The target is a brevican core protein-like protein from Haliotis (abalone), and the sequence used here may cover just one of its domains. The binding site is an exposed strand near its N-terminus, flanked by helices and loops that supply aromatic and acidic side chains.

Target sequence: MASCTLITTVTGLMFTNMKHQLNCPTTVVDASLYGCFELCWRDRQCLSFFARESPQKCCLAPSRYLEGDLVGQPGINYFWLYPDYCHPDTGYTLSRQTDLCYRLYTEQKSWDTANQKCKADGGSLIKLNTPRKINHIKDVITSSSVYNSIGGFAIGGILSGQWAWSDGSEITHDDWDDGQPVPDVSKTRVVMAMTSGYKWKSAEPVESGGYICELPFVSLNPYV

Starting design, a 90-residue minibinder: DEEAVERQVLIDFGRALREFRRQRPDRRALLAIVQFRYDGRVYNLEIEIRNDGGRETLDAVLEVDGRTRRYSYDSREIREIEREARRLER

Backbone model:
């Protein structure tokens, strides 16, 4: 018997009478409120938008602004856009460009304990299975003074016969540092290492470090 | 078939209403798009929840294969939708 399978759920949450203190940090376009919502959804870089009622104007934005960035402005409303698999209350970061919902943790845990934390969040250690995902995460780490001081971040790669992600899929696209992974049977986990600019190294399960969790793209969708 | 789709629509209304109620009381609207598949067809559901001076409304459009179905509910009906959606999710 067929059942309903969710593909996409997107919410536009309104902050009434607010504009960016710099007016529009991007480009203003002509659109109705719902047209603005659709434009933001279609633009994979868009995470929020400002909508003016009269005349109908739209300002799409690649980030979510906080009260410190906003000022009161009658006639302009501000909306956050988020899919249901990456709710803002989780504390996870949405990257629509890479379809990632992820969180970097700087607290030190072994790979196995880190993975348990990710599972408690409802996810797993992050799967970086494309160049875009790999590069995005490296950029996030290296552009932050908090993250780029952490010696390494555990990610979801495991050696079990062959290197694979924790969901069992084979690692076909990688970012191993020169000479990695080492041929050492005790080093069965993947870590993004500071010493190589966060390229990958093999590591023992007990090695402590930071870690990166992801929440799954929620889908009862056809790619089960 | 159609019962399963309408059940999913009610569940989605409930989800959108719960998110709307999590907002500060001065929020005037929530917009949502839900896309789901049933029996090989893709359904597009657009939901708008508004609060105009204490009077809540929910308006929605469900589209499949170019055909549309519209929903429009007032404050009283919304309370019944919330109750029914919670029941269907259990």

The binder's first strand pairs with the target's strand, with backbone hydrogen bonds joining binder L31, I33, Q35 and R37 to the target stretch from T5 to G12. The binder's first helix and second strand add contacts alongside. All structures and binding changes described here are computational predictions, not experimental observations.

## Mutant 1: R27→F

The R27→F mutant's affinity is estimated to be close to that of the starting design, which remains the best design so far. In a binder loop, R27 rests against target F15. Phenylalanine keeps that contact and also reaches target L13, while binder R22 meets target H87. Notice that extra hydrophobic contact does not necessarily make a better design.

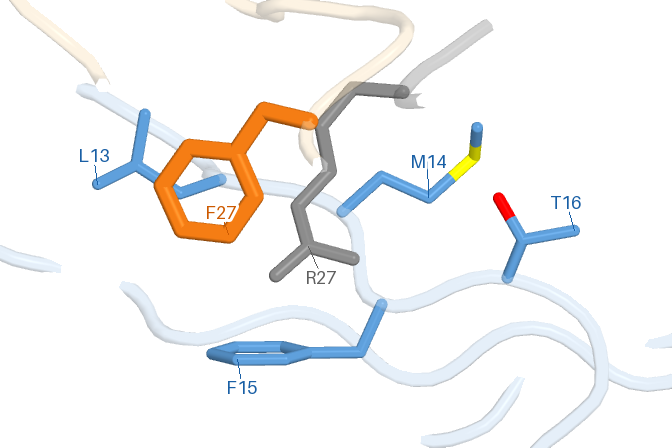
R27→F near target L13, M14 and F15, with the old side chain in gray, the new one in orange and target residues in blue. The close-ups each come from a single predicted structure, whose polar contacts are dashed; the text counts only contacts that most of the models share.

## Mutant 2: Y38→N

Predicted affinity improves with Y38→N, and the substitution is carried forward. On the binder's first strand, tyrosine lies against target A2, S3 and C4. The smaller asparagine still touches C4 and forms a hydrogen bond with the backbone of S3. Binder D1, A4 and R7 also gain contacts with target A2. A compact polar side chain may let the target's N-terminus settle closer to the binder.

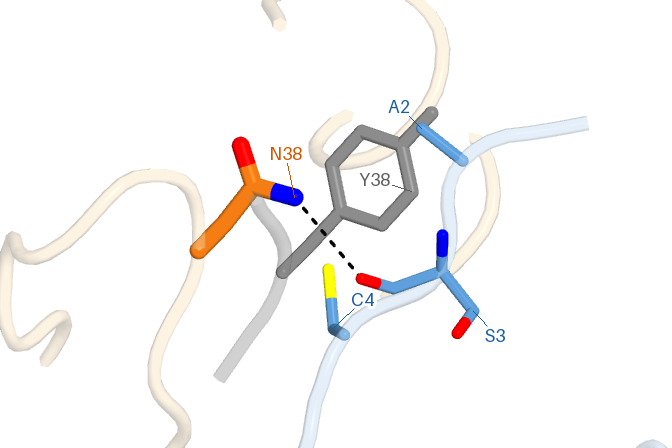
Y38→N beside target A2, S3 and C4.

## Mutant 3: R27→K/E48→Q

In the model, R27→K/E48→Q seems inconsequential for binding, so the best design so far stands. Lysine preserves the loop's positive charge and its contact with target F15, but lets go of target L13. Position 48, on the binder's second strand, only grazes target L33 as either glutamate or glutamine. These are conservative substitutions at the margins of the interface, which probably explains the lack of effect.

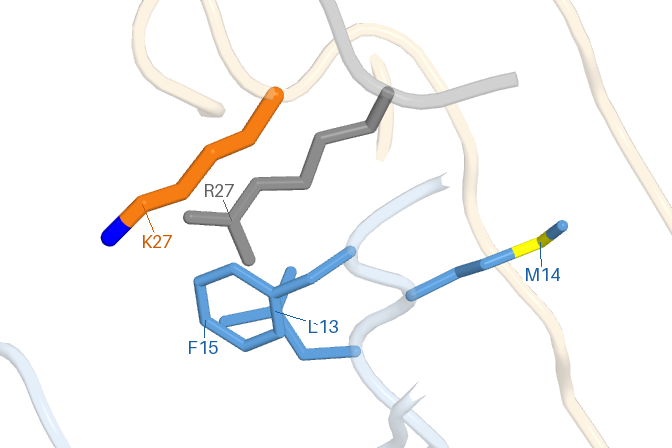
R27→K with target L13, M14 and F15.

## Mutant 4: A29→G/I33→R

The A29→G/I33→R mutant's affinity is estimated to be higher than that of the best design so far, and both first-strand substitutions are kept. Binder I33 sits against target F37, E38 and W41, placing a hydrophobic side chain beside an acid. Arginine retains the contact with F37 and the backbone bond to target V10, and adds a salt bridge to E38. Its long stem and charged tip suit this mixed surface.

Meanwhile, glycine at binder position 29 gives up most of alanine's contact with target M14. The salt bridge is a plausible source of the gain, but neither substitution is tested alone.

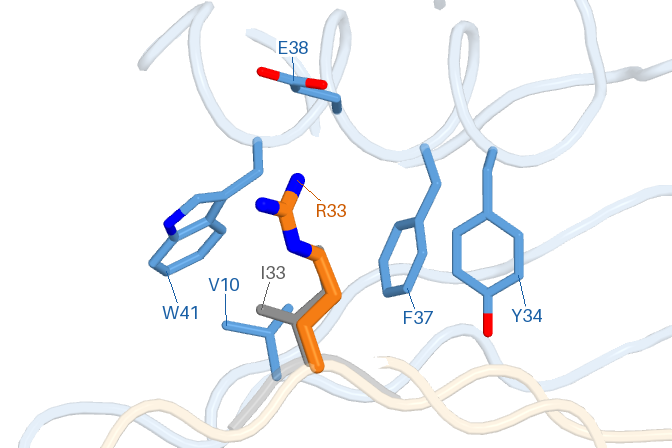
I33→R among target V10, F37, E38 and W41.

## Mutant 5: Q35→P

Predicted affinity is severely compromised by Q35→P, which is discarded. Binder Q35 lies within the paired strand, sharing backbone hydrogen bonds with target I7 and T8. Proline has no amide hydrogen to donate, and its ring restricts the backbone. The mutant cannot be placed reliably on the target, so disrupted pairing is an inference from that chemistry.

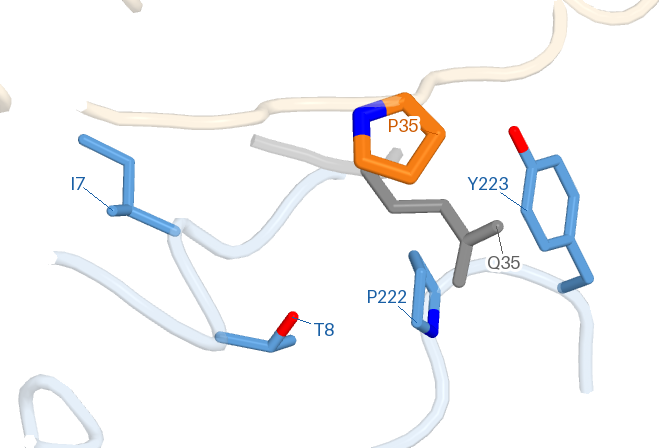
Q35→P near target I7, T8 and P222.

## Mutant 6: A32→I

Placed in the best design so far, A32→I appears unfavorable to modelled binding and is not kept. This first-strand alanine only brushes target V10, T11 and F37. Isoleucine makes fuller contact with T11, and binder L30 gains contact with target L13. The contacts do not explain the decline, although a branched hydrophobic group may be a poor partner for this threonine-rich stretch.

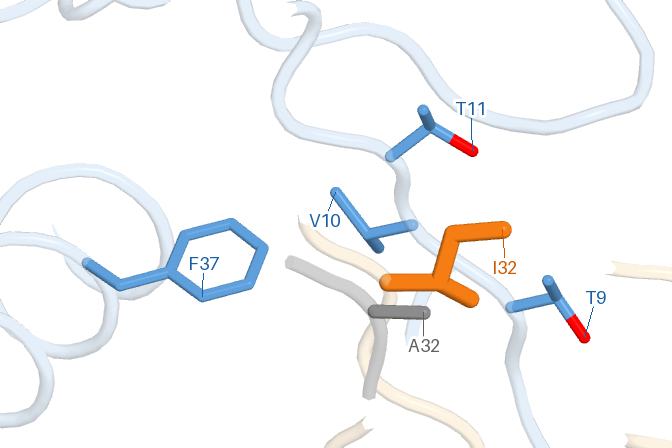
A32→I beside target T9, V10, T11 and F37.

## Mutant 7: Q23→Y

The Q23→Y mutant is estimated to bind more tightly than the best design so far, and replaces it. At this binder loop position, both side chains lean on target L13, but an aromatic ring offers leucine a broader nonpolar face. Elsewhere, binder R22 forms a salt bridge with target D89, and binder E19 and R33 settle against target Y82 and W41, respectively. The benefit may come from both the local fit and these wider adjustments.

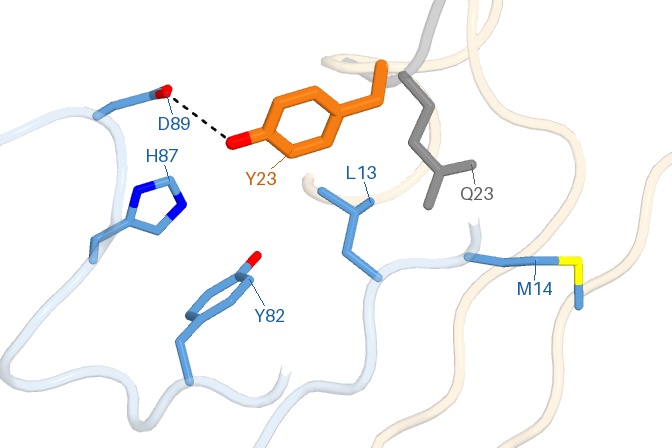
Q23→Y with target L13, Y82, H87 and D89.

## Mutant 8: I47→A/E48→W

Predicted affinity falls sharply with I47→A/E48→W, and neither substitution is retained. Beforehand, these second-strand residues make only glancing contact with target Y34 and L33. Afterward, the model finds no dependable bound arrangement. Shrinking the isoleucine could weaken the binder's own fold, or tryptophan could crowd the interface, and this mutant cannot separate the two.

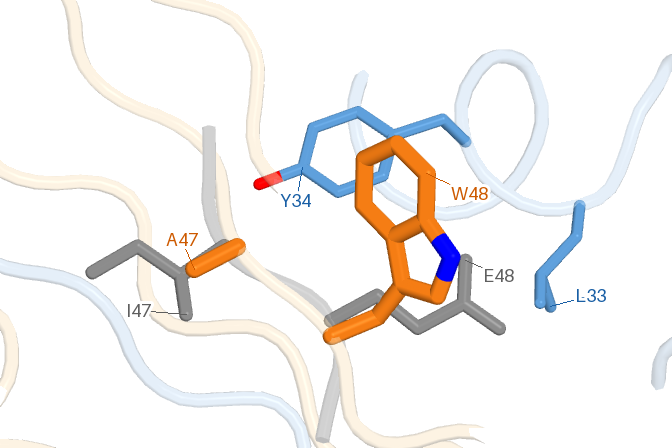
I47→A/E48→W laid onto the earlier design's pose, near target L33 and Y34.

## Mutant 9: Q35→P

With binder Y23 now in place, Q35→P seems highly unfavorable to computed binding and is again dropped. In the best design so far, binder Q35 pairs with target I7 and T8 and also forms a hydrogen bond with the backbone of target P222. Proline once more leaves the complex uncertain, which supports the idea that this position needs a regular strand backbone.

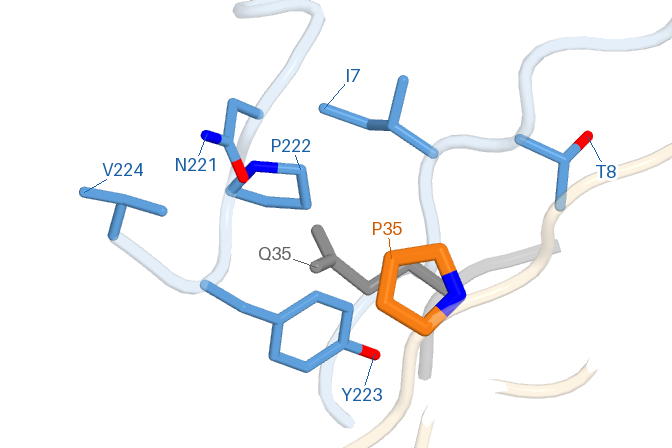
Q35→P with target I7, T8, P222 and Y223.

## Mutant 10: L31→I/E46→T

The L31→I/E46→T mutant's affinity is estimated to be lower than that of the best design so far, so it is set aside. Binder L31, on the first strand, nestles among target L33, F37 and F79. Isoleucine keeps the backbone bond to target G12 and touches both phenylalanines, but trades L33 for packing against target G12 and Y34. On the second strand, binder position 46 touches target Y34 before and after.

Isoleucine branches closer to the backbone than leucine and may fit this hydrophobic patch less well, though the threonine could also be responsible.

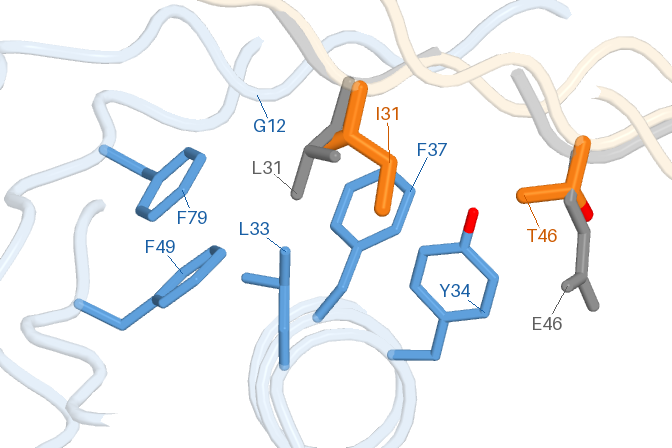
L31→I/E46→T among target G12, L33, Y34, F37 and F79.

## Mutant 11: R15→H/E19→F

Predicted affinity is greatly reduced by R15→H/E19→F, and the pair is rejected. Both positions lie in the binder's first helix. R15 hardly reaches target L6 and T9, whereas E19 forms hydrogen bonds with target Y82 and H87. A phenylalanine side chain cannot make those bonds, which suggests the loss of a polar anchor. With two substitutions and no trustworthy bound structure, that reading is tentative.

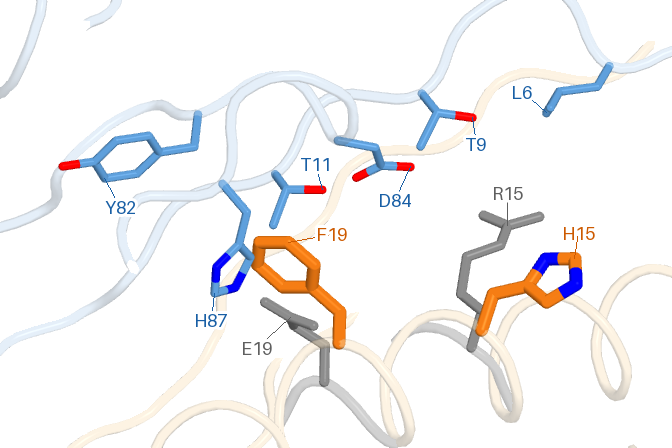
R15→H/E19→F near target L6, T9, Y82 and H87.

## Mutant 12: A32→R/E46→F

Added to the best design so far, A32→R/E46→F appears favorable to predicted binding, and both substitutions are carried forward. Binder A32 offers only a backbone hydrogen bond to target Y34. Arginine instead lies along target T9, forms a hydrogen bond with T11 and reaches D84 for a salt bridge. Such polar interactions are unavailable to the isoleucine tried here earlier.

At binder position 46, phenylalanine keeps glutamate's contact with target Y34 and adds F37, replacing a charge with a ring beside two aromatic residues. Binder R33 regains its salt bridge to target E38 while losing contact with W41. Both new side chains suit their surroundings, but their separate contributions are unknown.

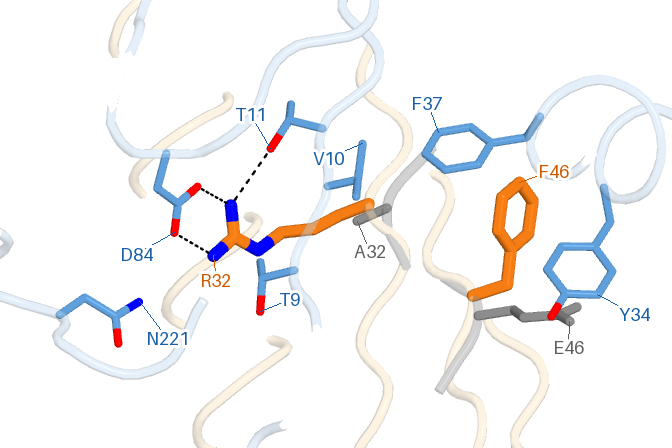
A32→R/E46→F with target T9, T11, Y34, F37 and D84.

## Mutant 13: L31→K/V34→L

The L31→K/V34→L mutant's affinity is estimated to be far below that of the best design so far, and it goes no further. On the first strand, binder L31 occupies the patch formed by target L33, F37 and F79, while binder V34 scarcely meets the target. No reliable complex emerges for the mutant. Burying lysine's charge among nonpolar residues is a likely cost, although the larger leucine at position 34 may contribute.

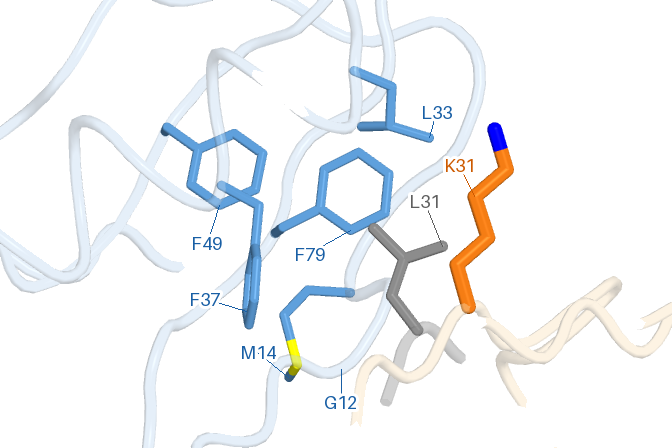
L31→K among target L33, F37, F49 and F79.

## Mutant 14: Q8→M/R37→E

Predicted affinity is essentially unaltered by Q8→M/R37→E, so neither is adopted. In the binder's first helix, methionine keeps glutamine's contact with target C4 and adds L6. On the first strand, position 37 reverses its charge yet retains its backbone bond to target T5 and its contact with I7. Its backbone may therefore matter more than its charge.

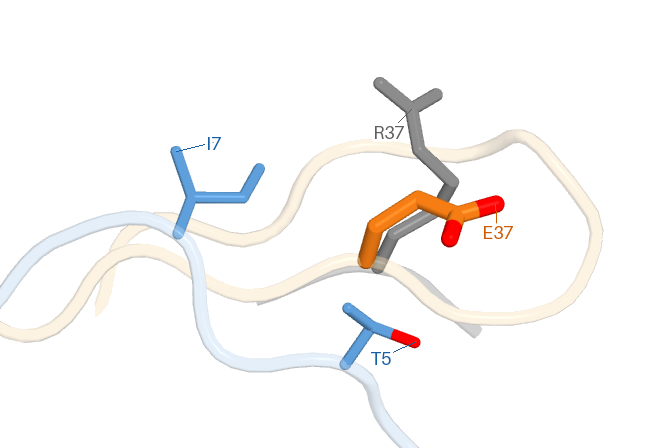
R37→E beside target T5 and I7.

## Mutant 15: R27→N/I81→V

R27→N/I81→V seems to make little difference to modelled binding, and the best design so far is unchanged. Binder R27 now only skims target M14 and F15, and asparagine is similarly loose against target L13 and M14. Position 81, in the binder's second helix, has no persistent target contact in either form. The result agrees with the earlier tolerance at position 27.

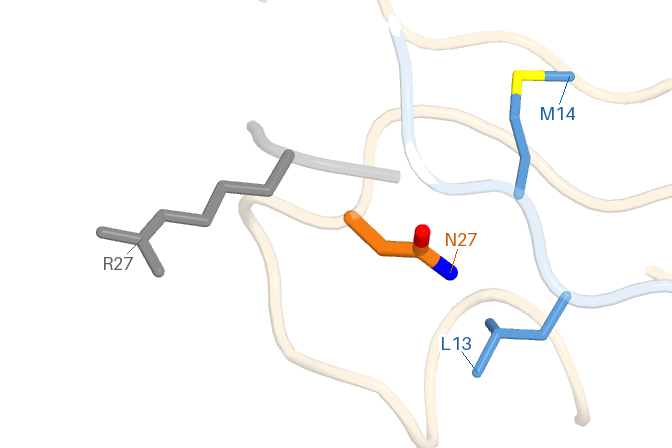
R27→N near target L13 and M14, with the old binder laid onto the new pose.

## Mutant 16: Q8→M/R50→E

The Q8→M/R50→E mutant's affinity is estimated to be near that of the best design so far, and it is not taken forward. Methionine again touches target C4 and L6. On the second strand, binder R50 has a salt bridge to target E53 that glutamate cannot keep. However, binder E48 also ceases to sit close to that same acid. Reduced repulsion might offset the loss, or the bridge may simply contribute little.

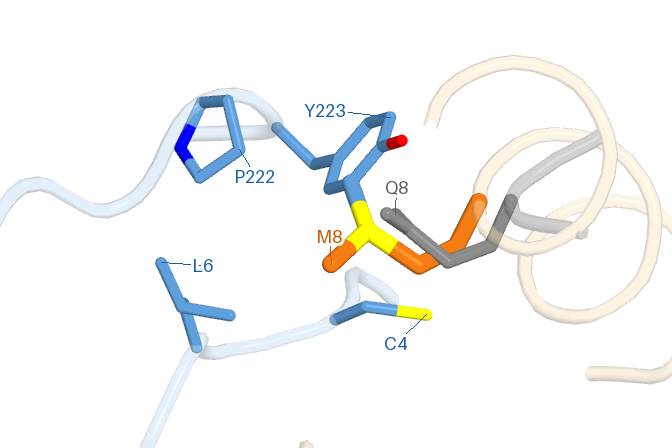
Q8→M near target C4, L6, P222 and Y223.

## Mutant 17: E3→K/Q35→D

Predicted affinity stays about the same with E3→K/Q35→D, and the pair is not kept. Binder position 3, in the first helix, makes no lasting target contact either way. Aspartate at position 35 shifts side-chain contact from target I7 to T8, where it adds a hydrogen bond, and preserves backbone pairing with both. The contrast with proline suggests that the side chain can vary if the pairing survives.

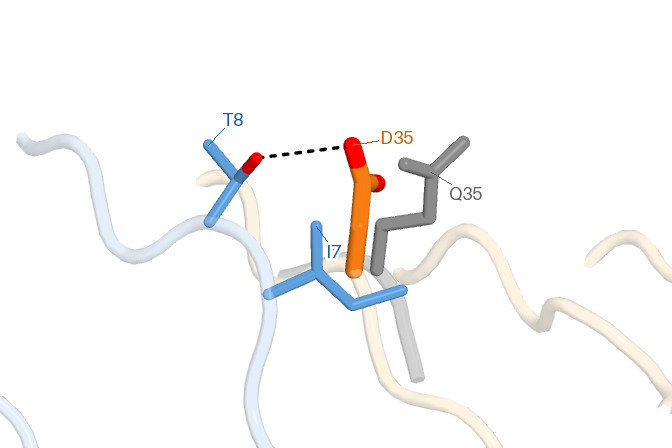
Q35→D beside target I7 and T8.

The best design overall is mutant 12, which carries Q23→Y/A29→G/A32→R/I33→R/Y38→N/E46→F. It is predicted to bind far better than the starting design, with a confidently modelled interface.

Final sequence: DEEAVERQVLIDFGRALREFRRYRPDRRGLLRRVQFRNDGRVYNLFIEIRNDGGRETLDAVLEVDGRTRRYSYDSREIREIEREARRLER

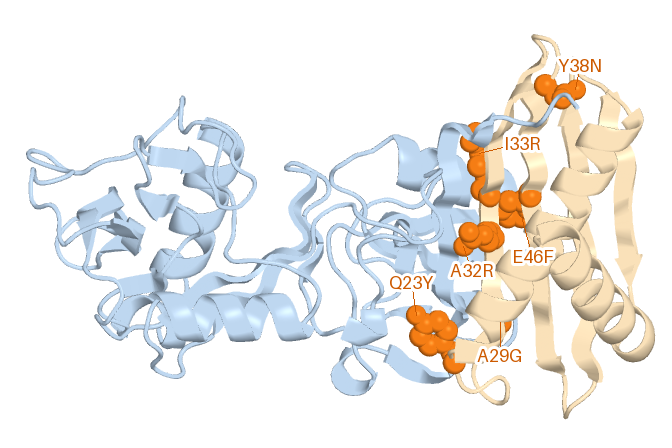
The final complex, with the target in pale blue, the binder in pale orange and side chains that differ from the start as orange spheres.

Against this target, the predictions favor a binder strand whose positions 31, 33, 35 and 37 pair with the target backbone from T5 to G12. Along it, they favor leucine at 31 for the hydrophobic patch of target L33, F37 and F79, and a small polar residue at 38 near the target's N-terminus. Beyond the strand, they favor tyrosine at binder position 23 against target L13.

With support only from paired substitutions, they also favor arginines at binder positions 32 and 33 to reach target D84 and E38, an aromatic ring at binder position 46 against target Y34 and F37, and a hydrogen-bonding glutamate at binder position 19 for target Y82 and H87. Binder positions 8, 27, 37 and 50 appear more forgiving.

The predictions argue against proline at binder position 35 and isoleucine at 32. They also suggest caution with a charge or altered branching at 31, a hydrophobic replacement at 19, and large changes in size at 47 and 48.